# Fitting a helical minibinder to an RIIa domain-containing protein

The site on this RIIa domain-containing protein from Rhodosorus marinus poses a problem of mixed chemistry. Its helices expose leucine and isoleucine among glutamate, lysine and arginine, so a binder has to cover nonpolar surface while accommodating charges of both signs.

Target sequence: MEEASAEEDLISEVEAVLRELTKECLRTQPKDMPGFCRSFLAPGSSGSEPDPVRPGLKQRPDDWLEFSTELEQTLKDLTKACLLEKPRDVRNFCYSYFQRRIGNK

Starting binder, 91 residues: NFEKFLKKEERVALKAIYRVVQSLASSSSSSEEEEEKEELLDLLLDFFFFVLFFRIFLKLIEDEDEYYIRRFRKQKGKFQKKISKQMKKLQ

Predicted starting complex, target first:
């Protein structure tokens, strides 16, 4: 109950951002993972993208494996970065993280 | 309820990940110890996202069928055995 928990606030915010991002990535299955993630996190966006008009997932085993592998690695790297840097504003940090990935290699 | 249980598991896993990240960020003397910490970190991340993905999955199907819950518990047990084993190596 103390203000002690800058750690608790960080962990809570990281979990919330990761959950929302993961949900939207799974829903849309973007081809441009860093670009989509940046867009979703951008300040002033609605915070959710409209569902694309898809008749369903265009699931081939290879496409899914490629997508899920990239998503998992992206999220793991992002999580490590957030917990190492301990940003005051996790959502803004994640936006910058992906912006750097798009602009740089 | 089961969703509260899953939220707790997510939070516990993420806190554990935080602890390992902080440990790796400090100067460490042994390259073998750092390798074992990296393996632990990877296991914890795998488990965290396993729980997160499962929670999202349950929301999408809107059906907490006992079959899925039983499969989740079995897989969770496998993760916990691996994590415990890795943690003992760091003792």
């Amino acid at each position: 109950m103390e203000e002690a928990s800058a750690e608790e606030d960080l962990i809570s915010e990281v979990e919330a951002v990761l959950r929302e991002l993961t949900k939207e990535c799974l829903r849309t299955q973007p081809k441009d993972m860093p670009g989509f993630c940046r867009s979703f996190l951008a300040p002033g966006s609605s915070g959710s993208e409209p569902d694309p008009v898809r008749p369903g997932l265009k699931q081939r085993p290879d496409d899914w494996l490629e997508f899920s592998t990239e998503l998992e690695q992206t999220l793991k790297d992002l999580t490590k970065a957030c917990l190492l840097e301990k940003p005051r504003d996790v959502r803004n940090f994640c936006y910058s993280y992906f912006q750097r990935r798009i602009g740089n290699k | 309820n089961f969703e509260k249980f899953l939220k707790k598991e997510e939070r516990v896993a993420l806190k554990a990940i935080y602890r390992v990240v902080q440990s790796l960020a400090s100067s460490s003397s042994s390259s073998e110890e750092e390798e074992e910490k990296e393996e632990l970190l990877d296991l914890l991340l795998d488990f965290f996202f396993f729980v997160l993905f499962f929670r999202i999955f349950l929301k999408l199907i809107e059906d907490e069928d006992e079959y899925y819950i039983r499969r989740f518990r079995k897989q969770k047990g496998k993760f916990q055995k691996k994590i415990s084993k890795q943690m003992k190596k760091l003792q």

All structures and binding outcomes here are computer predictions, with nothing measured. Mutations are always in the binder, and each mutant is compared with the parent sequence, the best design up to that point.

## Y18D

Computationally, the binder carrying Y18D binds less well than the parent sequence. The helix 1 tyrosine rests against target E7, L10 and L83, whereas the mutant has no reliable placement. Aspartate probably covers too little of the leucines and puts negative charge near E7.

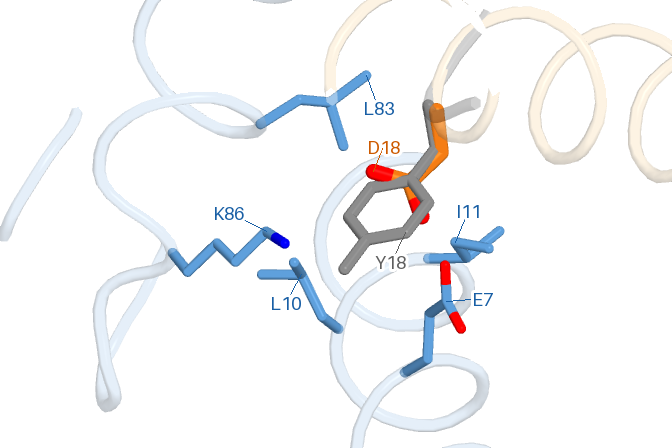
Y18D beside target E7, L10, I11, L83 and K86, with the old side chain gray, the new one orange and target residues blue. Throughout, dashed lines are the polar contacts of just the one model drawn; the text follows the consensus of the predictions, so the two can differ.

## K15L/Q22Y

Carrying K15L/Q22Y, the binder is predicted to bind far worse. In the parent's helix 1, K15 pairs with target E8 and touches I11, while Q22 hydrogen-bonds to target K86 and the L83 backbone. Leucine cannot form the salt bridge and tyrosine may be too long for those bonds, but the model finds no dependable pose to check.

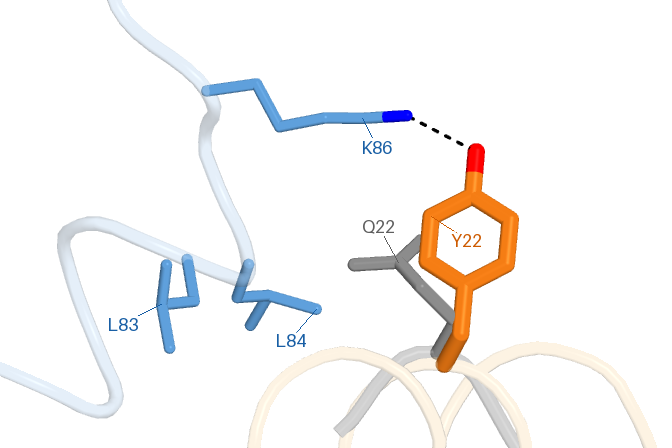
Q22Y with target L83, L84 and K86.

## A25S/L45N

The A25S/L45N mutant is expected to associate less readily, and its position on the target is uncertain. Binder A25 only grazes target L84, while L45, in helix 2, lies against target K76, T79 and K80. Lysine stems offer nonpolar surface, so losing leucine is the likelier cost, though neither mutation is tested alone.

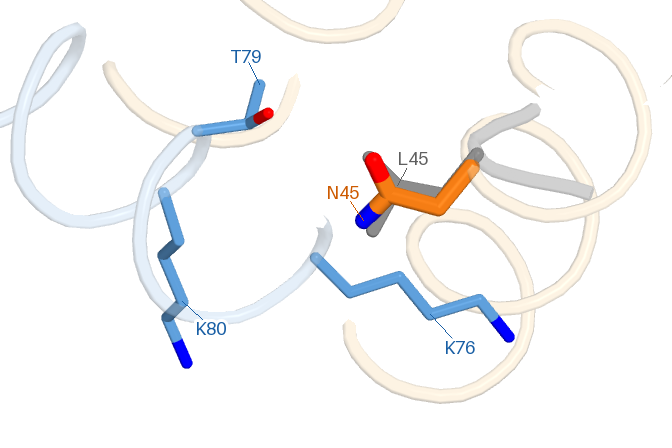
L45N with target K76, T79 and K80.

## L14K/V21I/D42E/D46N

Following L14K/V21I/D42E/D46N, predicted binding is much weaker, with no trustworthy pose. In the parent, L14 covers target I11 and E15, V21 covers target L83 and L84, D42 brushes target K76, and D46 forms a salt bridge with that lysine. Placing a charge against isoleucine and removing a charge pair are both plausible penalties.

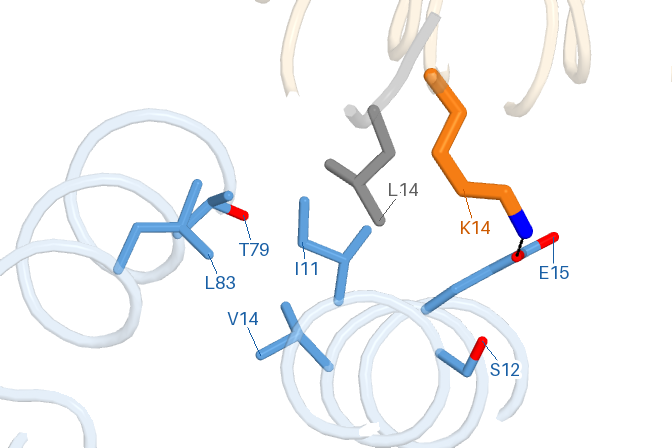
L14K amid target residues including I11, E15 and L83.

## E10K/I17V/Y18R/R55D

E10K/I17V/Y18R/R55D leaves the modelled hold far looser and the binding mode unresolved. Binder I17 and Y18 both contact target L83, so shortening one and charging the other may spoil that patch. The reversals at binder E10 and R55 should relieve like-charge encounters with target E15 and R19, respectively, but any benefit is hidden.

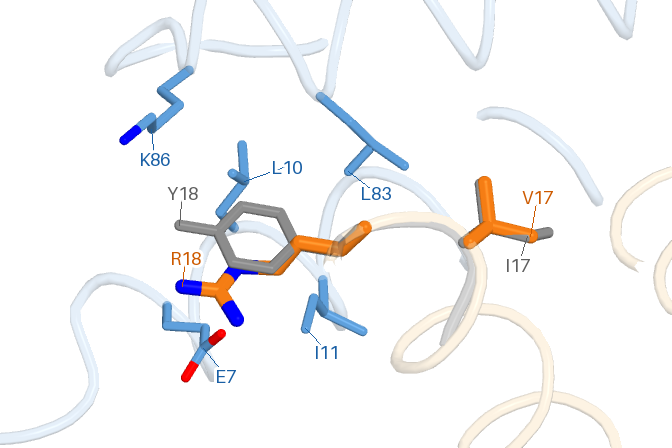
Y18R and I17V, laid onto the earlier design's pose, near target E7, L10, I11, L83 and K86.

## K59Q/L60E

In the calculations, the binder carrying K59Q/L60E binds better and becomes the parent sequence. Neither helix 2 position previously holds a steady contact. Binder Q59 now hydrogen-bonds to target R19, while E60 still has no consistent partner. Less positive charge near that arginine may help, although the two contributions cannot be separated.

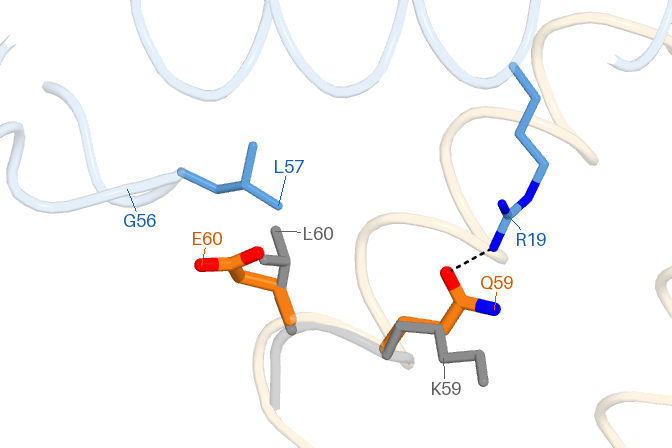
K59Q and L60E with target R19, G56 and L57.

## R55Y

With R55Y, the binder is predicted to bind better, and this mutant becomes the parent sequence. Binder R55 presses against target R19, like charge against like, whereas tyrosine hardly reaches it. Binder E10 also gains a salt bridge with R19 and stops packing against target E15. Relief of repulsion is the likely benefit.

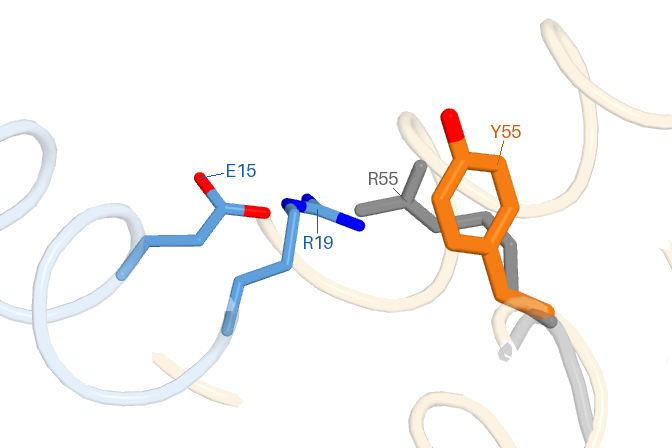
R55Y with target E15 and R19.

## K15R/F48Y

The K15R/F48Y mutant is computed to associate about as readily as the parent sequence, which is retained. Binder K15 now contacts only target I11; arginine keeps that contact and adds a salt bridge to target E8. Either ring at binder position 48 rests on target L18, so the hydroxyl appears tolerated.

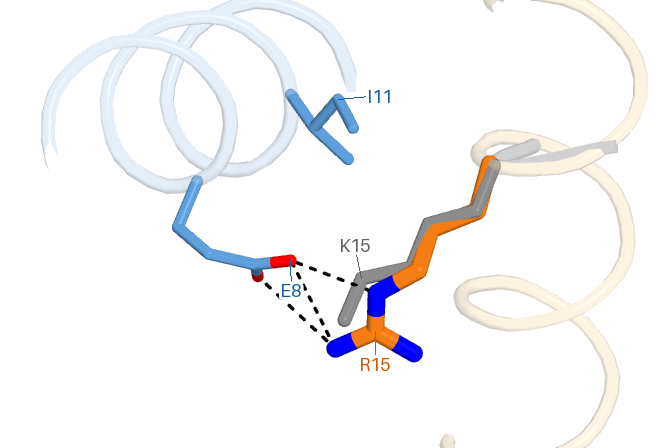
K15R with target E8 and I11.

## K7M/Y18L/L45V/L52V

After K7M/Y18L/L45V/L52V, the binder is expected to bind much less tightly, and no convincing pose emerges. Binder K7 is peripheral, just brushing target E15 and R19. The other mutations shrink packing residues: Y18 against target L10, I11 and L83, L45 against target K76, T79 and K80, and L52 against target R19 and T22. Staying hydrophobic may not suffice when reach is lost.

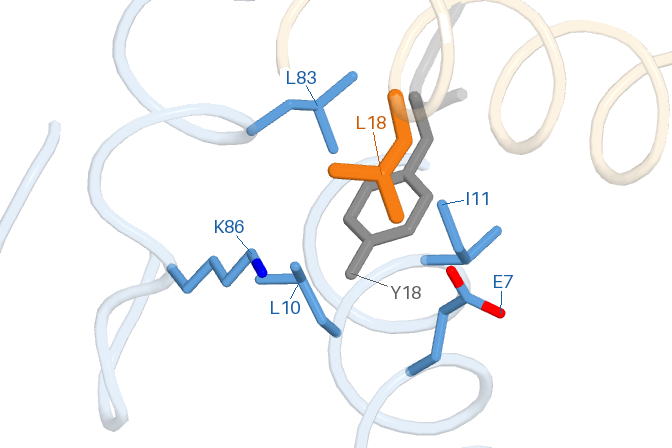
Y18L with target E7, L10, I11, L83 and K86.

## K15R

K15R alone leaves the predicted hold about as it was, and the parent sequence stands. Arginine trades lysine's packing on target I11 for a salt bridge with target E8. An exposed ion pair competes with water, which could explain why it adds no clear advantage.

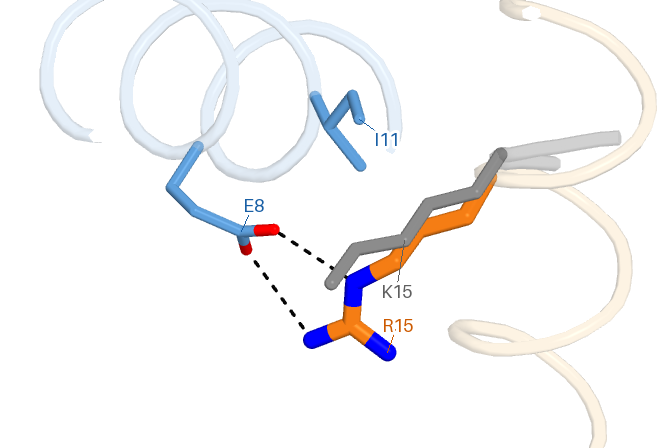
K15R beside target E8 and I11.

## R11H/A25W/F48Y/L52Y

Computationally, the binder carrying R11H/A25W/F48Y/L52Y binds far worse and has no reliable placement. Histidine probably gives up binder R11's salt bridge with target E15. The large rings may crowd target L84 at binder position 25, and target R19 and T22 at position 52. F48Y, against target L18, is tolerated in an earlier mutant and is less suspect.

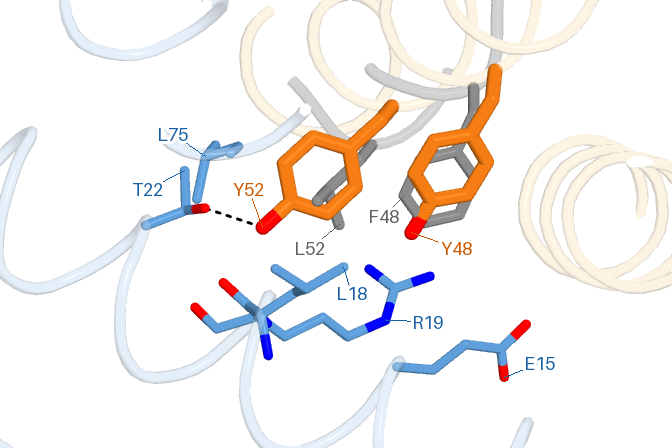
L52Y and F48Y with target E15, L18, R19, T22 and L75.

## Q22L/D46L

Carrying Q22L/D46L, the binder is predicted to bind far worse. Position 22 loses its hydrogen bonds to target K86 and the L83 backbone. Position 46 escapes the like charge of target E72 but loses its salt bridge with K76. Both leucines make only glancing contact, and packing of binder I17 on target L83 and binder F49 on target K76 disappears. At least one of these polar residues seems to anchor the interface.

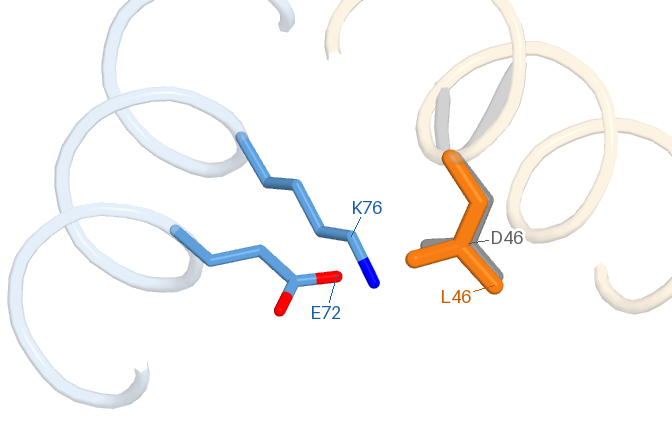
D46L with target E72 and K76.

## K15R/E34K/F53K/Y55G

The K15R/E34K/F53K/Y55G mutant is expected to associate more readily and becomes the parent sequence. Binder F53 touches only target T22. Lysine instead lies along target L26 and F67, hydrogen-bonds to the L65 backbone and pairs with E72, using both its nonpolar stem and its charged tip. Binder F57 gains packing on target P61 and W64, and binder F49 on target L18.

Binder R15 only skims target E8 and I11, and K34 and G55 have no steady contacts. F53K is thus the most plausible contributor, but it is never isolated.

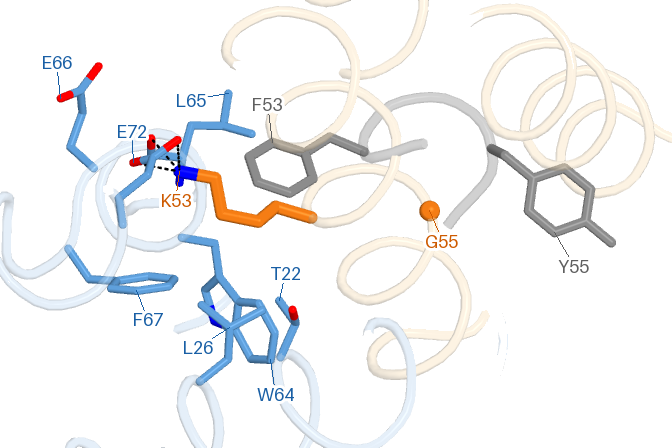
F53K and Y55G near target T22, L26, L65, F67 and E72.

## Y18D in the updated parent

Following Y18D in this background, modelled binding is much weaker. Aspartate still touches target I11 and L83 and forms a salt bridge with K86, but it loses L10 and sits near negative E7. Binder Q22 loses its bond to target K86, and distant binder F57 comes off target P61 and W64. The new ion pair apparently cannot replace the ring's broad coverage.

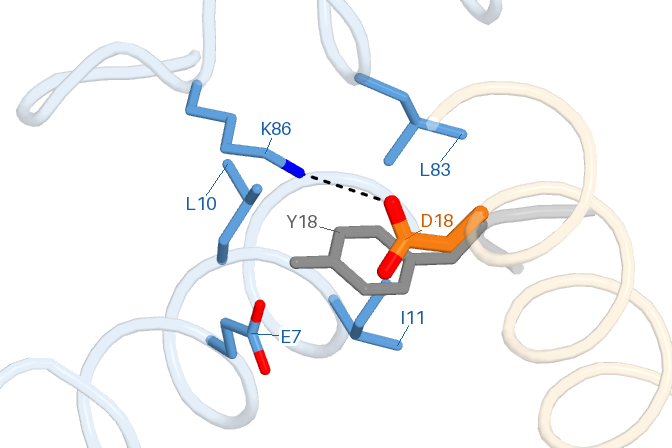
Y18D with target E7, L10, I11, L83 and K86.

## F47Y/F54Q

F47Y/F54Q leaves the predicted hold looser. Binder position 47 has no steady contact with either ring, and position 54 loses only a faint touch on target L65, which explains little. Elsewhere, binder F57 leaves target P61 and W64, and binder R71 loses its salt bridge with target D62. The phenylalanines may support the interface indirectly.

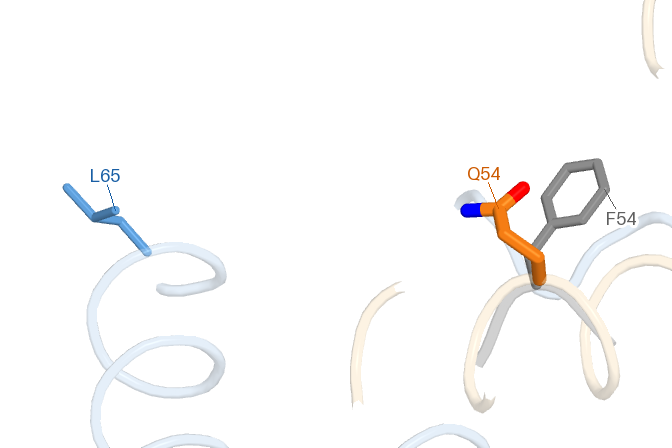
F54Q with target L65.

## F48Y/G55Y

In the model, the binder carrying F48Y/G55Y binds comparably to the parent sequence, which is kept. Binder Y48 preserves the contact with target L18 and Y55 adds packing on target R19, while binder F49 loses target L18. This suggests that the earlier gain from R55Y owes more to removing arginine than to adding a ring.

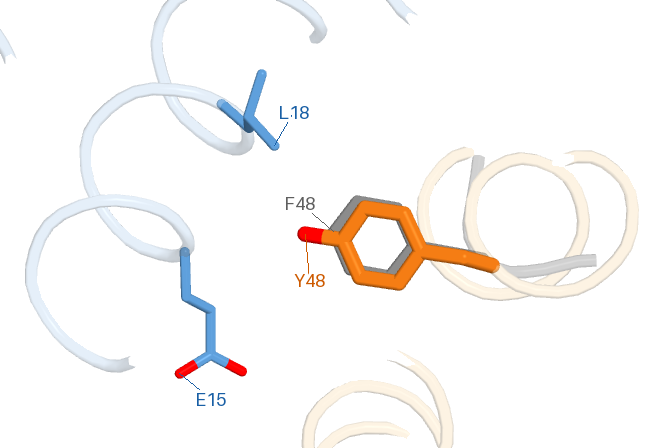
F48Y with target E15 and L18.

## What this target wants from a binder

The best design is the K15R/E34K/F53K/Y55G mutant, which differs from the start by K15R/E34K/F53K/R55G/K59Q/L60E. It is predicted to bind far better than the start, with a confidently modelled interface.

Final binder: NFEKFLKKEERVALRAIYRVVQSLASSSSSSEEKEEKEELLDLLLDFFFFVLKFGIFLQEIEDEDEYYIRRFRKQKGKFQKKISKQMKKLQ

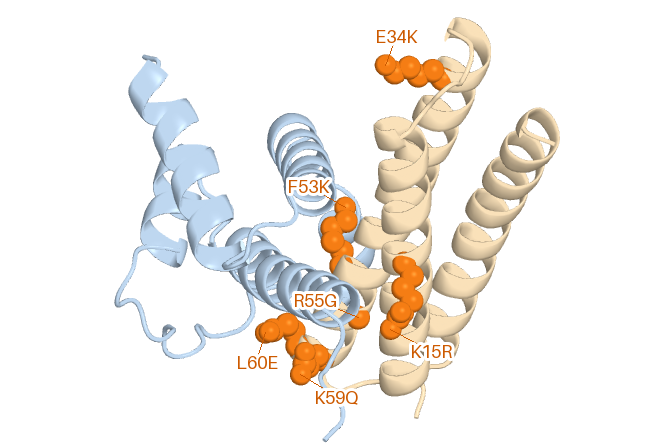
The final complex, with the target pale blue, the binder pale orange and side chains that differ from the start as orange spheres.

On helix 1, the predictions favor tyrosine at binder position 18, spanning target L10, I11 and L83, with nonpolar L14, I17 and V21 around it. Binder Q22 supplies hydrogen bonds to target K86 and the L83 backbone, and binder R11 pairs with target E15.

On helix 2, they favor leucine at 45 and 52, phenylalanine or tyrosine at 48, and an acid at 46 facing target K76. Lysine at 53 reaches target E72, and position 55 does well uncharged. Binder F57 on target P61 and W64, and binder E60, now paired with target R27, extend the interface. Most of these preferences rest on combined mutations or contacts alone.

The clearest things to avoid are aspartate at binder position 18 and arginine at 55. The predictions also discourage shrinking several packing residues at once, replacing both Q22 and D46 with leucine, and making F47 and F54 more polar together.